# Side-chain substitutions in a nanobody against dephospho-CoA kinase

A glutamate stands out at this site on dephospho-CoA kinase from Pseudomonadota, placing a negative charge beside a largely nonpolar, helical surface. The binder designed against it is a nanobody (VHH).

Target sequence: MALRIGLTGGVACGKSTVAEMLKAAGAHVLDADVIARELVAPGSPALRAIIAHFGPAFSAPGGGLDRAALRARIFADPAAKTWLEALLHPLIRATFMTASAALAEQHPQTPLVWVVPLLVENDYRPLLDQVLVVDCPRSVQVERLRARPGWTKEQVTAVLAAQCDRAARNAAADWIITNEGTLTELQTQVGLYLRHLRGTGRFA

Starting binder sequence: QLQLVESGGGLVQAGGSMRLSCAASRNIFESLVGWHRQAPGKQRELVAKIVLSPIIYADSVKGRFTISRDNTKNTVYLQMNSLKVEDTAVYYCAAQDIVTQRTYWGQGTQVTVSS

The two are predicted to dock like this:
């Protein structure tokens, strides 16, 4: 059946760039952050549950979720974070599984890439055939996160603290792509991975 | 129970456009929703599917058809452009609950493309 690849890496390490390169090469890409955002779009049962639990102050104009408010709340309150994860985590997994089955039915020779930022932390490996890690130094992560609009130093620290360390993440990897340099260097490393996949006969 | 009702079918000239709608009797936000079609003498085949992301199209319709959904109206759409005679079929809406895996089907709407 279709090869199922988990793509992960520390926050801001370049997972999205690698995912786009794999998509351009013909892989089917499913992204946990995209799925999570869609699950809480206006009209969704998950959004209703969040508003009922946390209150109407977490509604945004237009009927969506005030994401900044929610991020601040779960930063300050571990119980709120646990509750939110218990709501969304099963739905994200069900979406990955259902979408993957539908894609594999139509294209059994095309690899499926699951982009999962907290792949190791949330024990995704048993659902995957292999794990691809995009790695970068902590200093690069901090620099990129501090450049994001609306992020405080405290939020950057909290996000990095919530992830497993680089050694644990890299130990889970079947393949590591190092993103310390130029985009061209990253493209070269993705190219080596693609050549490897094509050599297995599981990627045309 | 979930009921799906298709509308928007009819007769159209080749090269023309048509939009199908599928109204659901309850919330289908957390469902894999899609369109299938069955031409005379052929088996029912996938046209397009969407869960949340990604969107899946049959190769024969890529670039010509667009599936979309309006979560607040519990409605799924199929925009069909550059229609060909080969697109003539009964078009069915389907919804598969992502948790229970149960699939519900509409009764179908006829699309006829004349040359």
């Amino acid at each position: 059946m279709a090869l199922r690849i988990g793509l992960t890496g520390g926050v801001a390490c370049g997972k999205s760039t690698v995912a786009e390169m794999l998509k351009a090469a013909g892989a089917h890409v499913l992204d946990a952050d995209v799925i999570a955002r869609e699950l809480v779009a206006p009209g969704s049962p998950a959004l209703r549950a969040i508003i009922a639990h946390f209150g109407p102050a977490f509604s945004a104009p237009g009927g969506g979720l005030d994401r900044a408010a929610l991020r601040a709340r779960i930063f300050a309150d571990p119980a709120a974070k646990t509750w939110l994860e218990a709501l969304l985590h099963p739905l994200i997994r069900a979406t990955f599984m259902t979408a993957s089955a539908a894609l594999a039915e139509q294209h059994p020779q095309t690899p499926l890439v699951w982009v999962v930022p907290l792949l190791v932390e949330n024990d995704y490996r048993p659902l995957l055939d292999q794990v691809l890690v995009v790695d970068c130094p902590r200093s690069v992560q901090v620099e990129r996160l501090r450049a994001r609009p609306g992020w405080t130093k405290e939020q950057v620290t909290a996000v990095l603290a919530a992830q497993c360390d680089r050694a644990a993440r890299n130990a889970a990897a079947d393949w590591i792509i190092t993103n310390e340099g130029t985009l061209t260097e990253l493209q070269t490393q993705v190219g080596l991975y693609l050549r490897h996949l094509r050599g297995t006969g599981r990627f045309a | 129970q979930l009921q799906l009702v298709e509308s928007g079918g009819g007769l159209v000239q080749a090269g023309g456009s048509m939009r199908l709608s599928c109204a659901a009797s309850r919330n289908i936000f957390e469902s894999l929703v899609g369109w299938h079609r069955q031409a005379p003498g052929k088996q029912r085949e996938l046209v397009a599917k969407i869960v949340l992301s990604p969107i899946i199209y049959a190769d024969s319709v890529k670039g010509r058809f667009t599936i979309s959904r309006d979560n607040t109206k519990n409605t799924v759409y199929l925009q069909m452009n550059s229609l060909k005679v080969e697109d003539t079929a009964v078009y069915y809406c389907a919804a598969q609950d992502i948790v229970t895996q149960r699939t519900y089907w509409g009764q179908g709407t006829q699309v006829t493309v004349s040359s």

All structures and effects on binding here are computational predictions, not measurements. Numbering runs sequentially along each chain and follows no antibody scheme. Each variant is built on and compared with the parent, the best design up to that point.

## 1. V51E

Introducing V51E into the binder lowers its predicted affinity. In the parent, V51 in CDR2 rests against target A99, whereas the variant cannot be placed reliably on the target. A likely reason is the cost of burying a carboxylate beside a nonpolar methyl group. V51 stays.

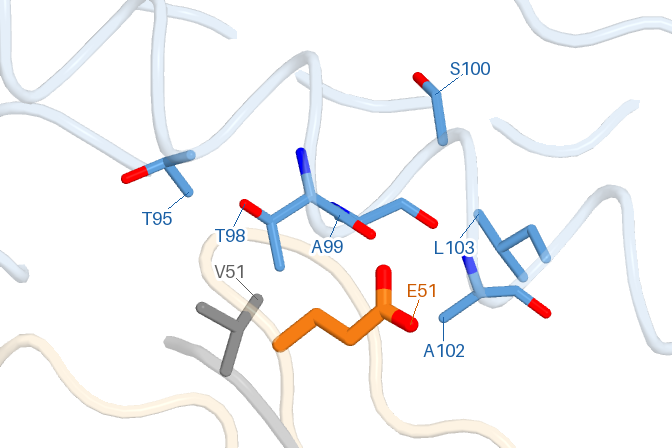
V51E overlaid on the parent's pose, with the old side chain gray, the new one orange, and target residues including T95, T98 and A99 blue. In every panel, a dashed line is a polar contact in that particular model; the description keeps to bonds found in a majority of the models.

## 2. F29R

Here F29R lowers predicted binding. The parent's CDR1 phenylalanine lies across target E38, L39, A41, S44 and P45, but the arginine variant has no well-defined binding mode. Arginine could in principle pair with E38, yet its flexible, charged side chain seems a poor replacement for the ring. F29 stays.

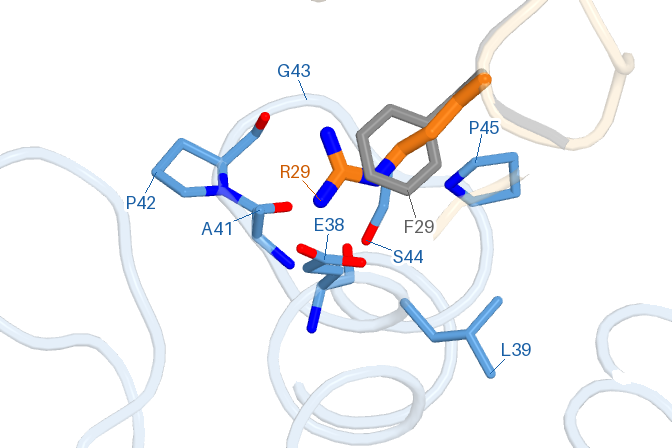
F29R overlaid on the parent's pose, beside target E38, L39 and A41 through P45.

## 3. V51L

Entry — V51L, binder against the target: a large predicted improvement on the parent. Valine reaches only target A99, while leucine spans T95, T98 and A99 along the helix. Binder S53 also gains another hydrogen bond to target E38. The extra carbon probably fills space that valine leaves open, without the charge of glutamate. This variant becomes the parent.

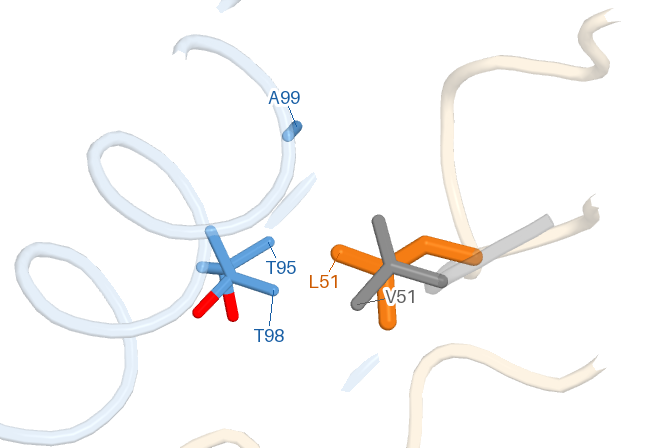
V51L beside target T95, T98 and A99.

## 4. F29V and I56F

Introducing F29V and I56F together lowers the binder's computed affinity. V29 retains only target S44 from the ring's broad footprint. In CDR2, F56 keeps target Q106 but gives up A102 and L103. Binder L52 picks up target I35, while binder S53 loses its hydrogen bonds to E38. Both substituted positions shed packing, so neither can be blamed alone, and the pair is dropped.

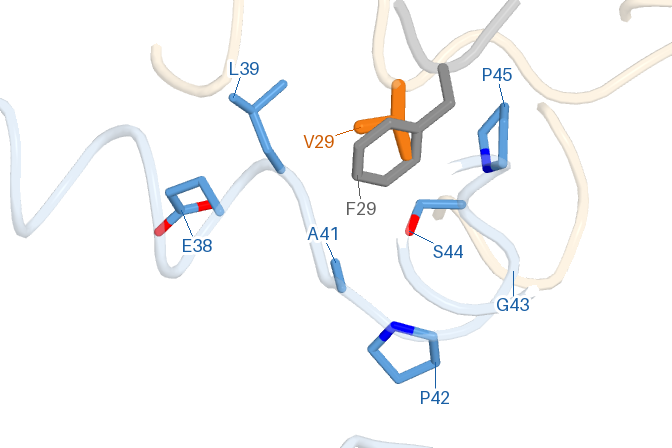
F29V beside target E38, L39 and A41 through P45.

## 5. L51F

Here L51F sharply lowers modelled binding. Phenylalanine keeps target T95 but loses T98 and A99, and the backbone of binder S53 no longer hydrogen-bonds to target E38. The rigid ring may be too bulky to sit where leucine does, disturbing the rest of CDR2. L51 stays.

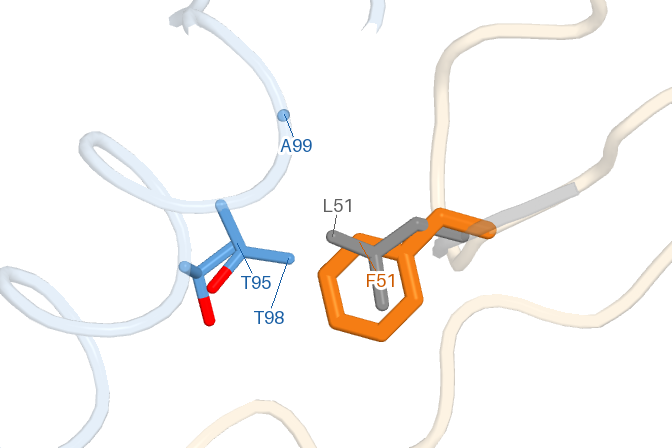
L51F beside target T95, T98 and A99.

## 6. N27L

Entry — N27L: a predicted regression from the parent. In CDR1, N27 hydrogen-bonds to the backbone of target G43 and leans on P45. Leucine preserves the P45 contact but has no polar group for the bond, which may explain the decline. Target E38 also loses its contact with binder F29 and a hydrogen bond from binder S53. N27 stays.

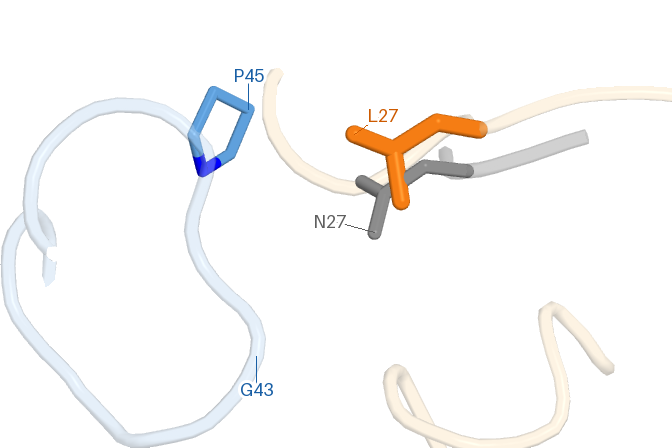
N27L beside target G43 and P45.

## 7. Q96N

Introducing Q96N into the binder lowers its expected affinity. This CDR3 residue only grazes target T98, both as glutamine and as the shorter asparagine, so the contacts do not explain the result. Q96 stays.

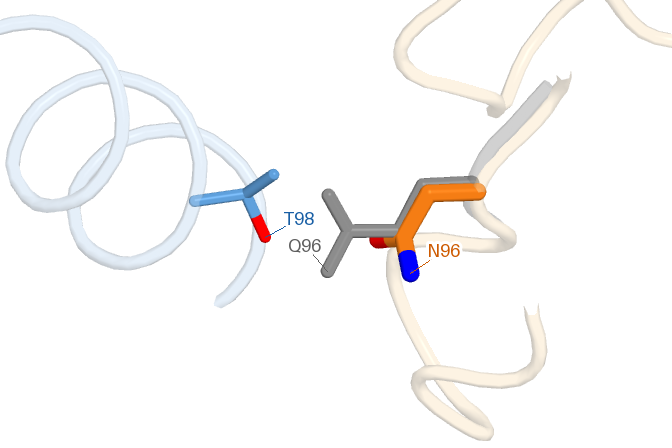
Q96N beside target T98.

## 8. N27W

Here N27W weakens predicted binding. Tryptophan covers target G43, S44 and P45 but forfeits the hydrogen bond to G43. Binder F29 loses S44 and P45, and binder L52 trades target L39 for I35. As with leucine, the missing hydrogen bond may matter, and the indole also appears to take over surface that F29 already uses. The parent is unchanged.

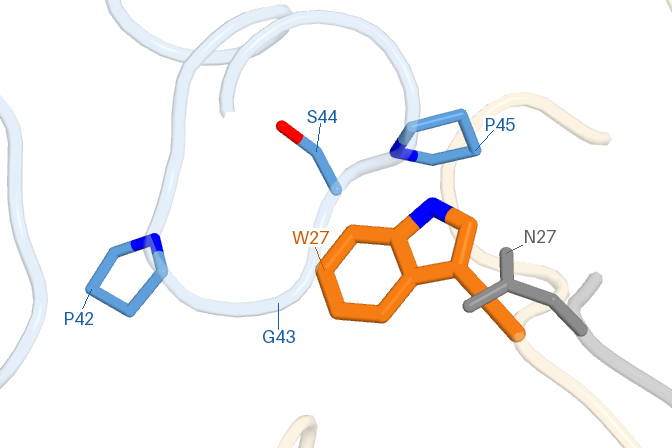
N27W beside target P42, G43, S44 and P45.

## 9. Q101H

Entry — Q101H: a computed step down from the parent. Q101 in CDR3 hydrogen-bonds to target T98, whereas histidine makes no lasting contact with the target. Binder E30 also loses target P45. The shorter, stiffer histidine probably cannot put a polar atom where the glutamine amide sits. Q101 stays.

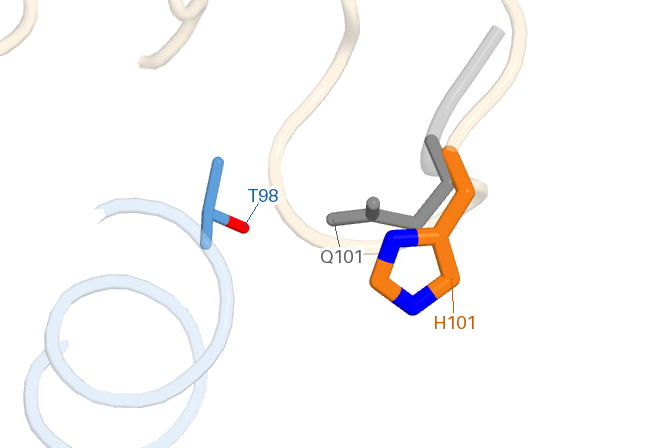
Q101H beside target T98.

## 10. E30L

Introducing E30L into the binder raises its predicted affinity. The CDR1 glutamate lies against target P45 and L91, both nonpolar. Leucine touches only P45, and binder F29 gains target G43. Since position 30 itself contacts less of the target, the benefit plausibly comes from removing a charge from a hydrophobic patch. This variant becomes the parent.

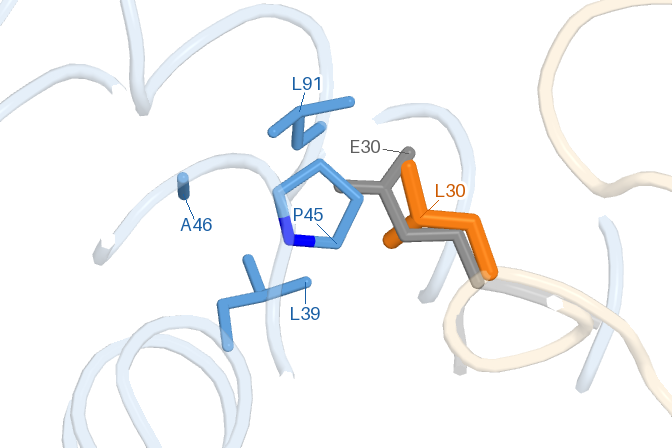
E30L beside target L39, P45, A46 and L91.

## 11. F29G and L30T

Here F29G with L30T greatly lowers predicted binding. Binder F29 covers target E38, L39, A41 and G43 through P45, and glycine holds none of them. T30 merely brushes P45, where leucine sits firmly. Stripping nonpolar bulk from both positions likely leaves CDR1 without an anchor, though their separate effects are unresolved. Neither is kept.

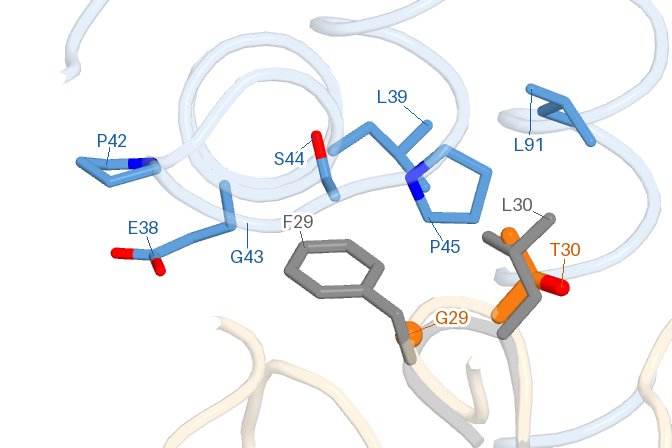
F29G and L30T beside target residues including E38, L39, P45 and L91.

## 12. L52H

Entry — L52H: essentially no predicted change from the parent. In CDR2, leucine contacts target E38 and L39, while histidine contacts only E38. Binder L51 also loses target A99. A polar ring next to the glutamate may offset the lost packing. With no clear gain, L52 stays.

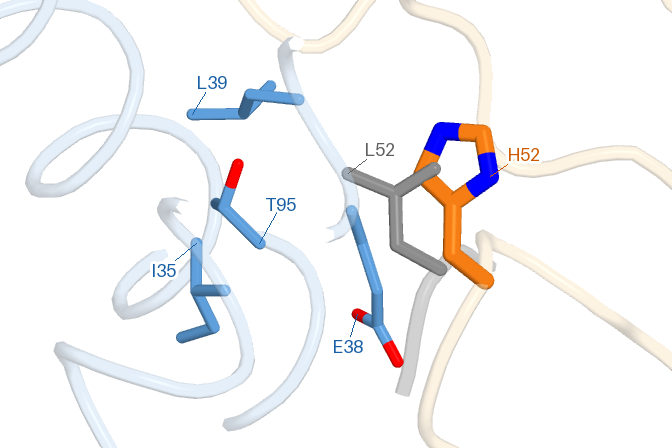
L52H beside target I35, E38, L39 and T95.

## 13. S53Y and P54L

Introducing S53Y and P54L into CDR2 raises the binder's modelled affinity. Serine's hydrogen bonds to target E38 give way to a tyrosine that lies against V34 and E38 and hydrogen-bonds to the backbone of D31. L54 keeps proline's contacts with target A99 and L103 but not with target L30. Elsewhere, binder F29 loses target G43, and binder L51 loses A99.

Tyrosine's reach, combining ring packing with a polar tip, is a plausible source of the gain, but replacing proline may also relax the loop. No variant separates the two, and both pass into the new parent.

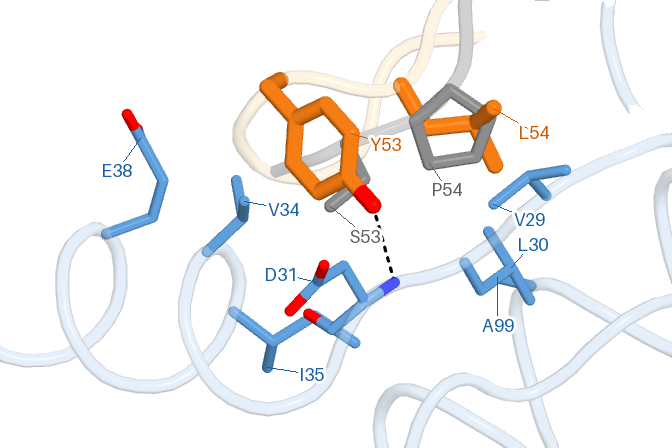
S53Y and P54L beside target residues including L30, D31, V34, E38 and A99.

## 14. A58H

Here A58H keeps predicted binding about steady. Alanine at this CDR2 position has no persistent target contact, and histidine only skims target Q106. The position seems too peripheral to contribute much. A58 stays.

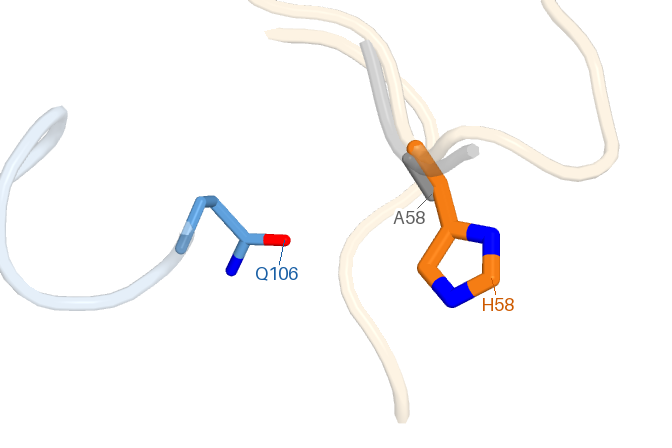
A58H beside target Q106.

## 15. F29V and L30F

Entry — F29V with L30F: no appreciable computed change from the parent. V29 keeps target S44 but loses L39 and P45. Meanwhile, binder position 30 expands from target P45 alone to L39, P45, A46 and L91, and binder L52 gains target I35. The new ring appears to compensate for the one removed next door. The pair is not carried forward.

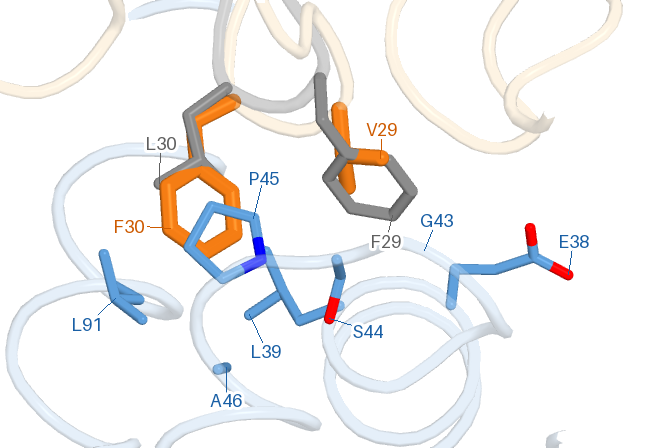
F29V and L30F beside target residues including L39, S44, P45, A46 and L91.

## 16. L54F

Introducing L54F into the binder leaves its predicted affinity about the same. Both side chains contact target A99, but phenylalanine exchanges target L103 for target L30 and I35. This looks like an even trade between hydrophobic partners. L54 stays.

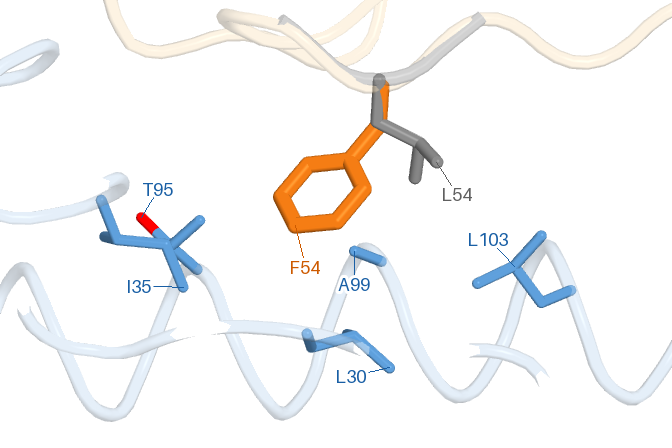
L54F beside target L30, I35, T95, A99 and L103.

## What this target wants from a binder

The best design is variant 13, which carries E30L, V51L, S53Y and P54L. Its predicted binding is far better than the starting design's, and its interface is modelled with confidence.

Final binder sequence: QLQLVESGGGLVQAGGSMRLSCAASRNIFLSLVGWHRQAPGKQRELVAKILLYLIIYADSVKGRFTISRDNTKNTVYLQMNSLKVEDTAVYYCAAQDIVTQRTYWGQGTQVTVSS

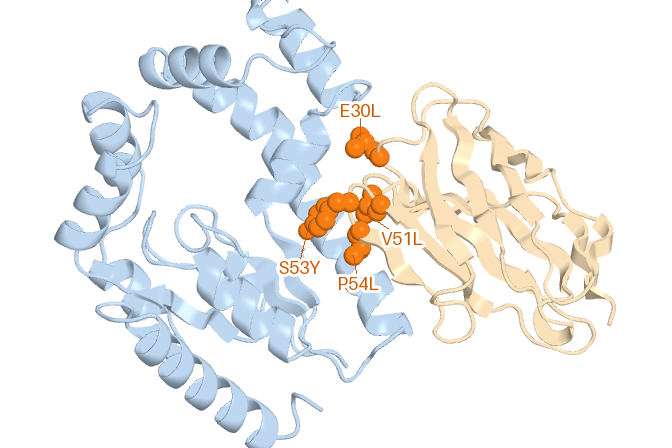
The final complex, with the target pale blue, the binder pale orange and the side chains that differ from the start as orange spheres.

Along the target helix bearing T98 and A99, the predictions favor medium-sized aliphatic side chains. Leucine at binder position 51 is the clearest case, outperforming both valine and phenylalanine, while glutamate is disfavored there. Binder L32, L46, L54, I56 and I98 extend this packing, and position 54 also accepts phenylalanine. Glutamine, which hydrogen-bonds to target T98, is preferred over histidine at binder position 101.

Around target E38, the predictions favor binder Y53, tested only together with L54, which lays a ring against the glutamate and reaches the backbone of target D31. Binder position 52 accepts leucine or histidine.

Near target L39 and P45, they favor a nonpolar CDR1 pair at positions 29 and 30, with an aromatic ring at one or the other. The changes to avoid there are a charged side chain at either position or shrinking both at once. They also favor keeping binder N27 over leucine or tryptophan, and Q96 over asparagine, although neither is a firm contact in the final model.